# Antibody variants against a HIT domain-containing protein

The target is a eukaryotic HIT domain-containing protein: MSEEPKELTLFEKIANHTIPSDMVYEDDLCCAFKDINPCAPVHIIVVPKVCDGLTQLRYMREDQEQLVGHLMRVVGIVAMQQHLEPGYRVVINDGPDAQQTVLHLHIHVIGGKKCGWPPV

The starting antibody Fv, numbered sequentially along each chain, is: VH: EVQLVESGGGLVQPGRSLRLSCTASGFKFRLVYMDWVRQAPGKGLEWVAEIQSYTHSGHTEYAESVKGRFTISRDDSKSIVYLQMNSLRTEDTALYYCTRLRSIIRNKIRISWFLVWGKGTTVTVSS VL: DIQMTQSPSSVSASVGDRVTITCRASQSISDLLNWYQQKPGKAPKLLIYKASTLQSGVPSRFSGSGSGTDFTLTISSLQPEDFASYFCQQSYALPFTFGGGTKVEME

The two are predicted to dock like this:
């Protein structure tokens, strides 16, 4: 009986370049890439490279606050890189009612059009 | 606190080998690029080698002057980067710095700088 | 390899002086140029990256400018702790290469 390899999340595989993506930002903590099914002219996903138990915002530990703060800073950088000065929407889906399907924290950056109101 | 501490330097004869070690603390070591940069006495700085993070499969790059003689490696479980130096020459005499390279890729352009430097370890190659 | 030519090799200056150091690349490197300070017996310290971005904790009297092949580091009002050597470094292509350095010393 062989030992099964530890399974990485989809976003960990994107972050380590095992799965190709249209990556627009990368540093030592995180990366940002285009969603393959965009809902707007600009739809970017920002993720930490390592999940480290941060499957959802509800599980953020105190020692991960600086990481999440950095992710928000990168959202702003990417938004300006994508010319979203007219405005953009930032979405984090947590749990089934939000239709989260990948258990790895990811932040949607959505813009390039007037977003709908109310926000759902 | 971010720290890089080099060790393993010494006085050796030409043709001999040394292994330098650099112990890192205060950051997620496996996610960063690590480089060696050297400075000969009274001279400028020369980049020597780079080992990329595990997210880039630990790819290595070398200065032409050390290719085939030096090998950079890393042990992510111990947060250590190594420089194995074989067939040492007198021109390898220098203070060797371990560095943390910050590398950002933006629109497929790599932007890099040596963010953190250790104190260095001295290698003297003399007959 | 991209050669980095730095001038002057040394400058004698007094506290309060404006000091300008130049760096020229043998080919265009866009704005992918960094500046480091090195005091005697110490490791280099990052001052400026991407030609003009000041590293956190570096005093605002330091500034960088340039793009393409010609770059400048300026110290607007020299302080006693600024007597040191300064190096430029291109990050456009491997191998990373450094300028020969500029020693700023007390007149």
């Amino acid at each position: 009986m062989s030992e099964e390899p530890k399974e990485l999340t989809l976003f960990e595989k994107i972050a380590n370049h095992t799965i190709p993506s249209d990556m627009v930002y990368e540093d030592d903590l995180c990366c940002a890439f285009k969603d393959i099914n965009p809902c707007a002219p600009v739809h970017i996903i920002v993720v930490p490279k390592v999940c480290d138990g941060l499957t959802q915002l509800r599980y953020m530990r105190e020692d991960q606050e600086q990481l999440v703060g950095h992710l928000m800073r990168v959202v702003g950088i990417v938004a300006m890189q994508q010319h979203l000065e007219p405005g953009y929407r930032v979405v984090i889906n947590d749990g089934p009612d939000a239709q989260q399907t990948v258990l790895h924290l990811h932040i949607h950056v959505i813009g390039g059009k007037k977003c709908g109101w109310p926000p759902v | 606190e971010v720290q890089l501490v080099e060790s393993g330097g010494g006085l050796v004869q030409p043709g001999r080998s040394l292994r330098l070690s650099c112990t890192a603390s205060g950051f997620k070591f496996r996610l960063v690029y690590m480089d060696w940069v050297r400075q000969a006495p009274g001279k400028g700085l020369e980049w020597v080698a780079e080992i990329q993070s595990y997210t880039h499969s630990g790819h290595t790059e070398y200065a032409e002057s050390v290719k085939g003689r030096f090998t950079i490696s890393r042990d992510d479980s111990k947060s250590i980067v190594y420089l194995q130096m074989n067939s040492l020459r007198t021109e390898d005499t220098a203070l060797y710095y371990c560095t943390r390279l910050r590398s950002i890729i933006r629109n497929k352009i790599r932007i890099s700088w040596f963010l953190v430097w250790g104190k260095g370890t001295t290698v003297t190659v003399s007959s | 390899d991209i050669q980095m030519t730095q001038s002057p090799s040394s400058v004698s200056a007094s506290v309060g002086d404006r000091v300008t150091i130049t760096c020229r690349a043998s080919q265009s490197i866009s704005d992918l140029l960094n500046w480091y300070q090195q005091k005697p017996g110490k490791a280099p310290k990052l001052l400026i990256y991407k030609a003009s971005t000041l590293q956190s904790g570096v005093p605002s009297r330091f500034s960088g400018s340039g793009s393409g092949t010609d770059f400048t580091l300026t110290i607007s009002s020299l302080q006693p702790e600024d007597f040191a050597s300064y190096f430029c470094q291109q990050s456009y292509a491997l191998p990373f290469t450094f300028g020969g350095g500029t020693k700023v010393e007390m007149e």

Every structure and every effect on binding described here comes from computation, not from experiment.

## CDR-H2 and the near side of CDR-H3

The first trial makes heavy-chain T55->V in CDR-H2, where threonine rests against target N16 and hydrogen-bonds to target K49. The variant ranks far worse than the starting design, and it cannot be placed reliably on the target. Valine has nearly the shape of threonine but lacks its hydroxyl, so losing the bond to K49 is a likely cause.

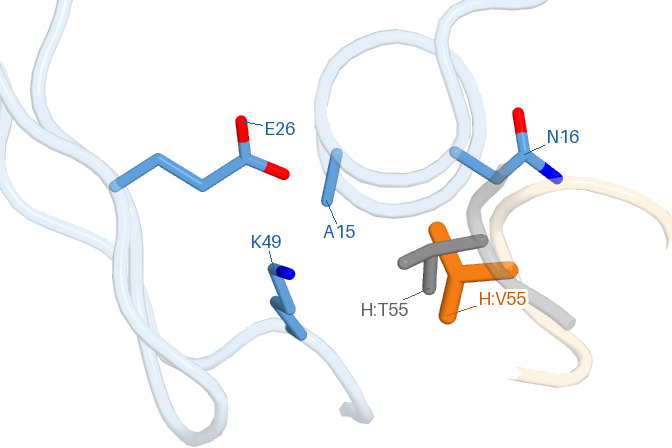
Heavy-chain T55->V laid onto the earlier design's pose, with the old side chain in gray, the new one in orange, and target A15, N16, E26 and K49 in blue. Throughout, dashed lines are the polar contacts of just the one model drawn; the text goes by what most predictions agree on, which may be fewer bonds.

Next comes heavy-chain R102->K in CDR-H3, where arginine only grazes target D28. Predicted affinity is about the same, so the starting design remains the parent sequence, the best so far on which each trial is built. Lysine forms a salt bridge with D28, while heavy-chain T55 loses its hydrogen bond to target K49. The gain and the loss may cancel.

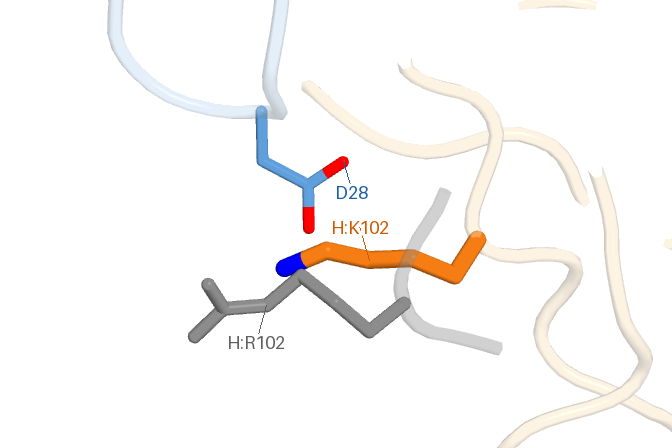
Heavy-chain R102->K beside target D28.

Heavy-chain S103->W replaces a small CDR-H3 residue that brushes target E26, D27 and D28. This variant is predicted to bind far more weakly. No dependable model of the complex emerges, but tryptophan may be too bulky to sit beside this acidic stretch.

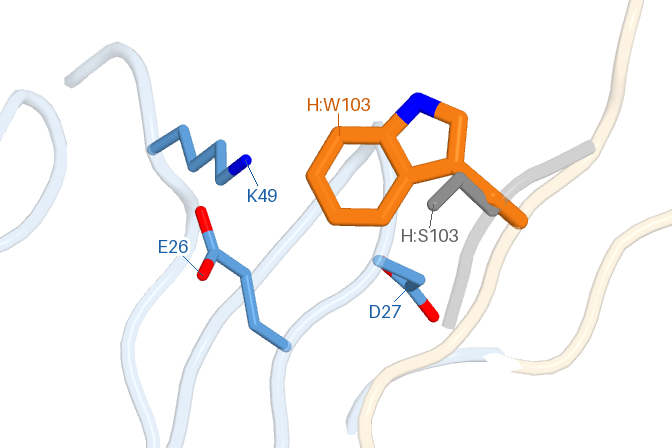
Heavy-chain S103->W with target E26, D27 and K49.

With heavy-chain R102->Y, an aromatic ring takes the place of the arginine at the edge of target D28. It underperforms by a wide margin in silico, and its binding geometry is uncertain. Since lysine is tolerated here, the missing positive charge is a plausible reason, though the rigid ring could also matter.

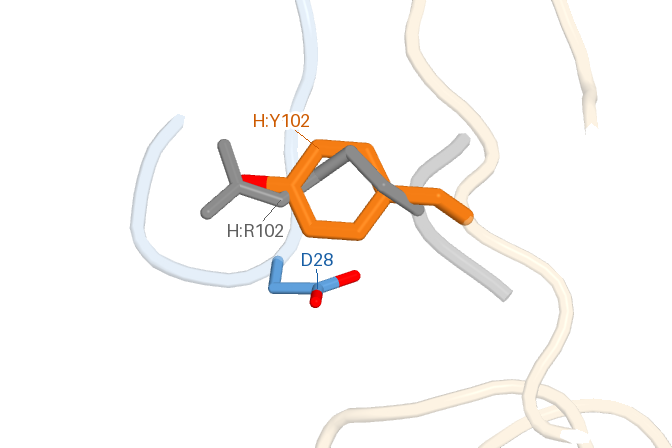
Heavy-chain R102->Y near target D28.

Heavy-chain R102->Q swaps the same arginine near target D28 for a flexible, polar, neutral side chain. The result ranks far worse, with no trustworthy placement. Glutamine and tyrosine differ in shape but both lack a charge, which suggests that this position needs to be positive even when direct contact is light.

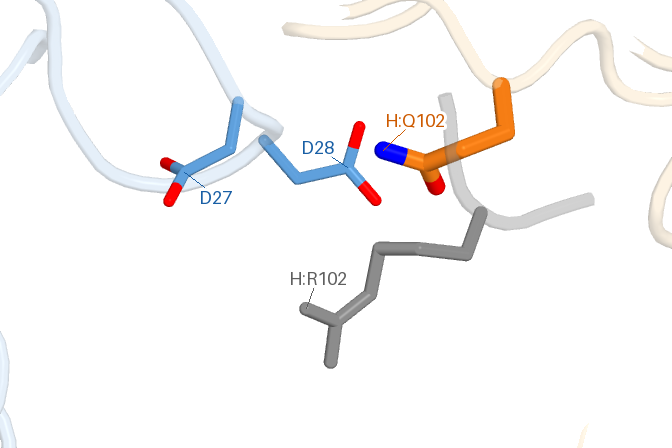
Heavy-chain R102->Q with target D27 and D28.

The next trial pairs heavy-chain H56->T with I104->L. In the parent sequence, H56 of CDR-H2 lies against target H17 and hydrogen-bonds to target E26, while I104 of CDR-H3 leans on target Y25. The pair is far inferior by the score and gives no reliable contacts to inspect. Threonine may be too short to reach E26, or leucine may fit Y25 poorly; the trial cannot separate the two.

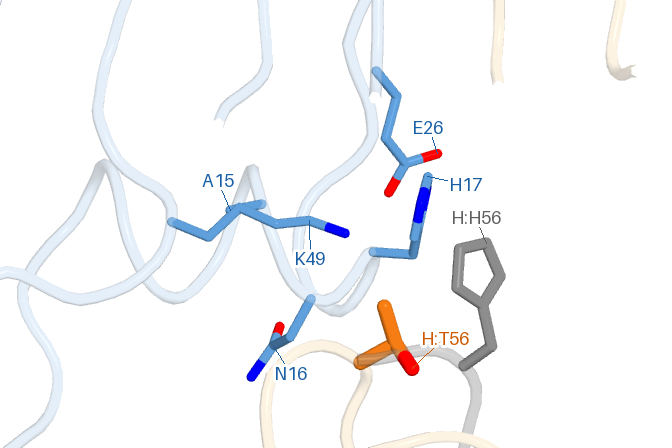
Heavy-chain H56->T among target A15, N16, H17, E26 and K49.

Heavy-chain T55->N puts an amide in place of the threonine that touches target N16 and bonds to target K49. Predicted affinity is lower, and the bound arrangement is uncertain. The drop is smaller than with valine, perhaps because asparagine can still accept a hydrogen bond, though with a different reach and shape from threonine.

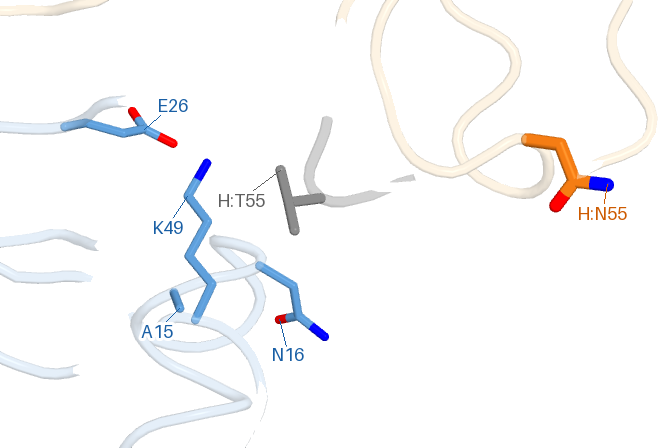
Heavy-chain T55->N laid onto the earlier design's pose, with target A15, N16, E26 and K49.

Heavy-chain S103->Y and I104->L together alter the serine skirting target E26, D27 and D28 and the isoleucine on target Y25. The variant ranks far worse and cannot be positioned with confidence. A large ring at 103 recalls the tryptophan trial, but I104->L is never tested alone and may share the blame. The starting design is still the parent sequence.

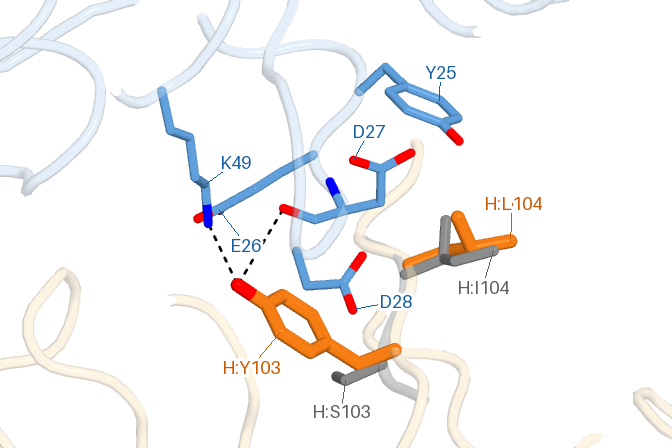
Heavy-chain S103->Y and I104->L with target Y25, E26, D27, D28 and K49.

## CDR-H3 along the target strand, and CDR-H1

Heavy-chain R106->I changes an arginine that makes only glancing contact with target V24 and Q81. Its neighbors, heavy-chain I105 and N107, form backbone hydrogen bonds with E26 and V24 of a target strand. The variant outperforms the parent sequence in silico and replaces it. Isoleucine packs against target Y25 and Q81, and a compact hydrophobic group probably suits the tyrosine ring better than a long charged one. That gain appears to outweigh two losses: heavy-chain I105 no longer packs against target E26, and heavy-chain K108 gives up a salt bridge with target D22.

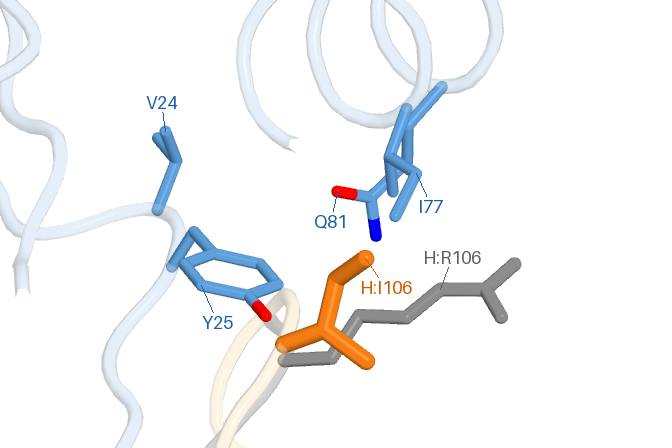
Heavy-chain R106->I with target V24, Y25, I77 and Q81.

On this new background, heavy-chain L31->H is combined with I105->N. L31 in CDR-H1 rests on target V50, and I105 pairs its backbone with target E26. The double mutant is predicted to bind more weakly and is set aside. Histidine keeps the V50 contact and adds target D28, while asparagine keeps the backbone bond, so the contacts do not explain the decline. Both mutations make a hydrophobic residue polar, which may raise the cost of shedding water on binding.

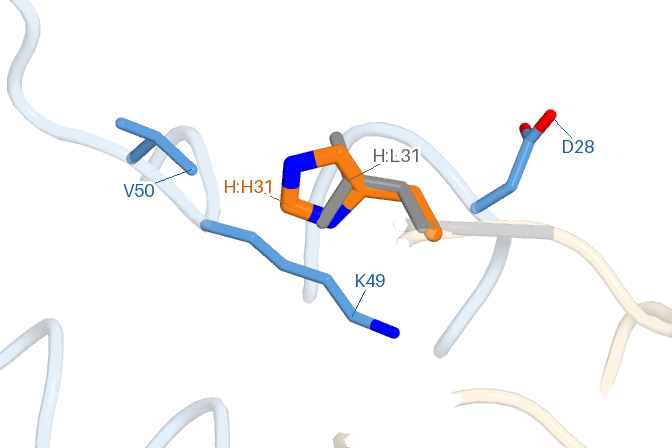
Heavy-chain L31->H beside target D28, K49 and V50.

## Around the target's acidic stretch, E26 to D28

Heavy-chain H56->R and R102->K are tried together. In the current parent sequence, H56 lies against target H17 and hydrogen-bonds to both H17 and E26, and R102 now has a salt bridge with target D28. Predicted affinity is higher, and both mutations are carried forward. R56 retains the H17 contacts and makes a salt bridge with E26, while K102 preserves the bridge to D28. The new charge pair is the likelier source of the gain, since R102->K alone changes little, although that comparison uses an earlier parent.

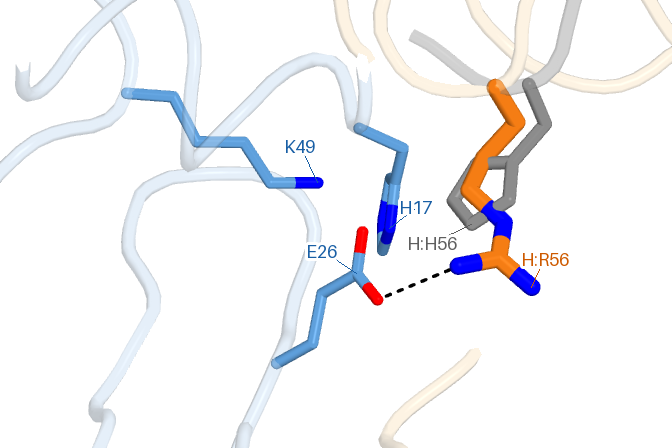
Heavy-chain H56->R with target H17, E26 and K49.

Heavy-chain S103->V returns to the serine that lightly touches target E26, D27 and D28. The variant ranks better and becomes the parent sequence. Valine touches those residues just as lightly, and heavy-chain T55 loses some packing against target K49, so the contacts offer no explanation. One possibility is that a small, beta-branched residue steadies the loop in an extended shape without the bulk of tryptophan or tyrosine.

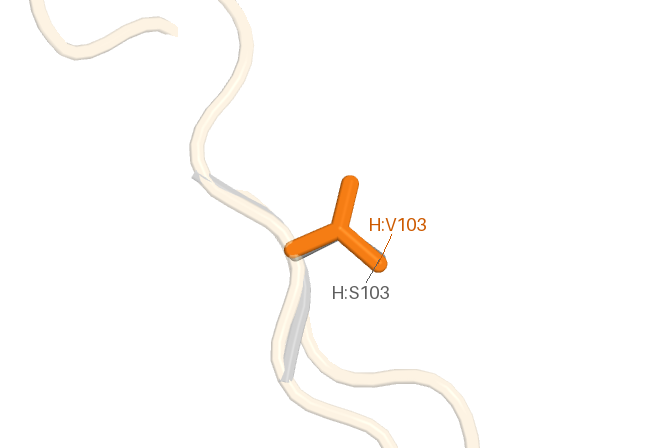
Heavy-chain S103->V, with no target residue close enough to be drawn.

Heavy-chain R100->Q neutralizes a CDR-H3 arginine that forms a salt bridge with target D28. The two designs are about level by the score, and the parent sequence keeps its arginine. Glutamine makes no lasting target contact, and heavy-chain V32 comes away from D28, but heavy-chain K28 gains a salt bridge with target D52. That bridge may compensate, and heavy-chain K102 remains available to balance the charge of D28.

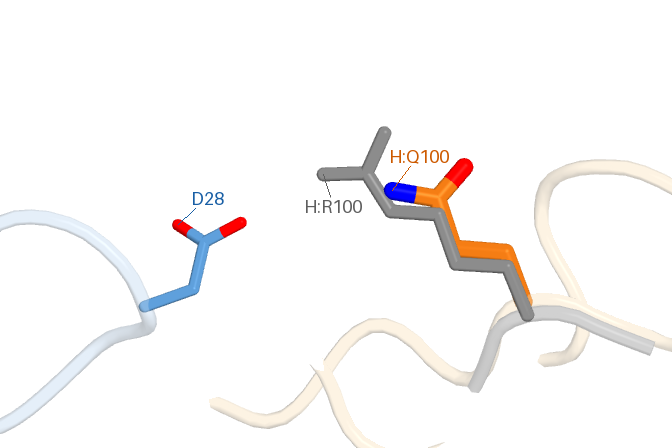
Heavy-chain R100->Q near target D28.

Heavy-chain R56->L puts a hydrophobic residue where arginine packs and hydrogen-bonds with target H17 and pairs with the charge of target E26. Predicted affinity is far lower. Leucine only skims target A15, H17, E26 and K49, and the adjacent heavy-chain T55 loses its hold on both target N16 and K49. This suggests that the polar contacts at 56 also help keep its neighbor seated.

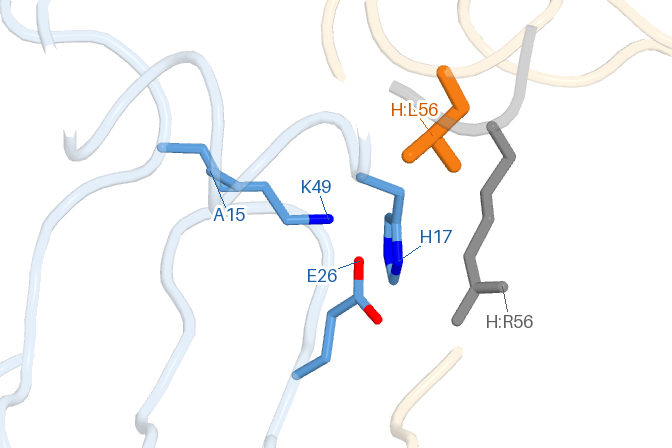
Heavy-chain R56->L with target A15, H17, E26 and K49.

The following trial combines heavy-chain V32->K and R56->Y, changing the CDR-H1 valine against target D28 and the arginine that engages target H17 and E26. It underperforms heavily in silico. Lysine keeps the packing and adds a salt bridge with D28, but heavy-chain R100 loses its own bridge there. Tyrosine packs and hydrogen-bonds with both H17 and E26, yet cannot form a salt bridge. Crowded positive charges around D28, the lost charge pair at E26, or both could be responsible.

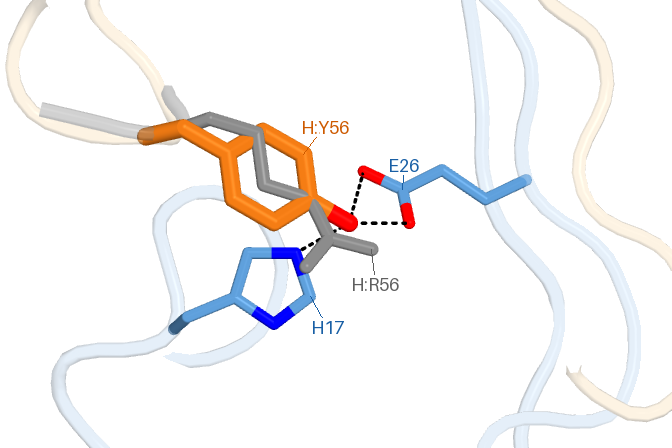
Heavy-chain R56->Y beside target H17 and E26.

## The edges of the interface

Heavy-chain Q52->R adds a positive charge at a CDR-H2 position that has no consistent contact with the target. Predicted binding is essentially unchanged, and the mutation is not kept. Arginine finds no stable partner either, so extra charge seems to do little unless an acidic residue is within reach.

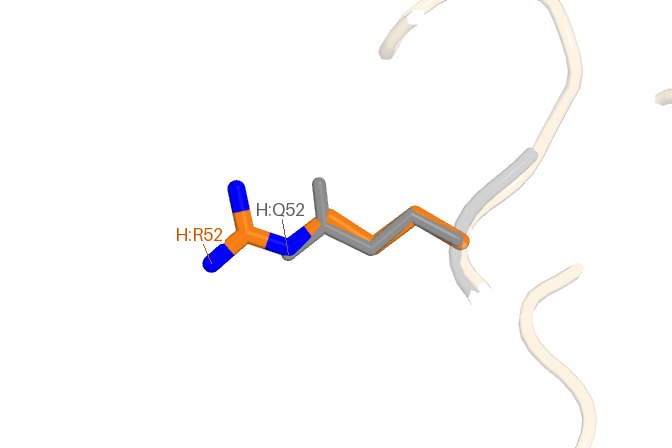
Heavy-chain Q52->R, with no target residue near enough to be drawn.

Heavy-chain N107->L changes the CDR-H3 residue whose backbone hydrogen-bonds to that of target V24. The variant is inferior by the score, so asparagine stays. Leucine keeps the backbone bond and adds packing against target V24 and Q81, which leaves the result unexplained by contacts. Asparagine readily adopts turn conformations that leucine disfavors, and the loop may rely on that.

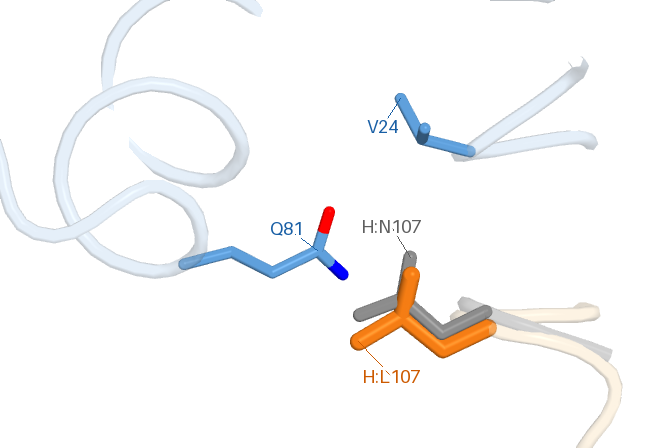
Heavy-chain N107->L with target V24 and Q81.

## What the target wants from a binder

The best design overall carries heavy-chain H56->R, R102->K, S103->V and R106->I, with the light-chain sequence unchanged. It ranks far better than the start, and its interface is predicted with confidence.

Its sequence is: VH: EVQLVESGGGLVQPGRSLRLSCTASGFKFRLVYMDWVRQAPGKGLEWVAEIQSYTRSGHTEYAESVKGRFTISRDDSKSIVYLQMNSLRTEDTALYYCTRLKVIIINKIRISWFLVWGKGTTVTVSS VL: DIQMTQSPSSVSASVGDRVTITCRASQSISDLLNWYQQKPGKAPKLLIYKASTLQSGVPSRFSGSGSGTDFTLTISSLQPEDFASYFCQQSYALPFTFGGGTKVEME

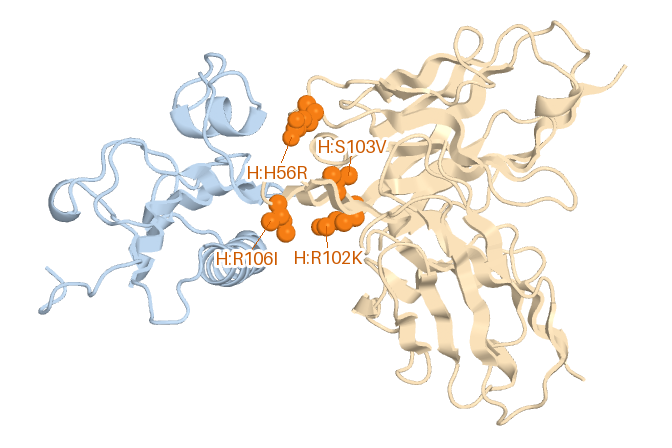
The whole final complex, with the target in pale blue, the binder in pale orange, and the side chains that differ from the start as orange spheres.

The predictions favor a CDR-H3 that runs along the target strand, with heavy-chain I105 and N107 making backbone bonds to target E26 and V24. Hydrophobic heavy-chain I104 and I106 cover target Y25, with I106 also reaching target Q81, and a small branched valine is preferred at heavy-chain 103.

Positive charge is favored where it meets a specific acid: arginine at heavy-chain 56 for target E26, where it also holds target H17, and lysine or arginine at heavy-chain 102 for target D28. Heavy-chain R100 bridges to D28 too, but appears more replaceable. Heavy-chain T55 supplies a compact hydroxyl-bearing side chain for target N16 and K49, while nonpolar heavy-chain L31 and V32 rest on target V50 and D28.

On the heavy chain, the predictions argue against replacing T55, removing the charge at 56 or 102, placing a large ring at 103, or using leucine at 107. Polar residues at 31 and 105, lysine at 32 and leucine at 104 are suspect, though each is tested only alongside another mutation. Additional contacts do not by themselves bring tighter predicted binding.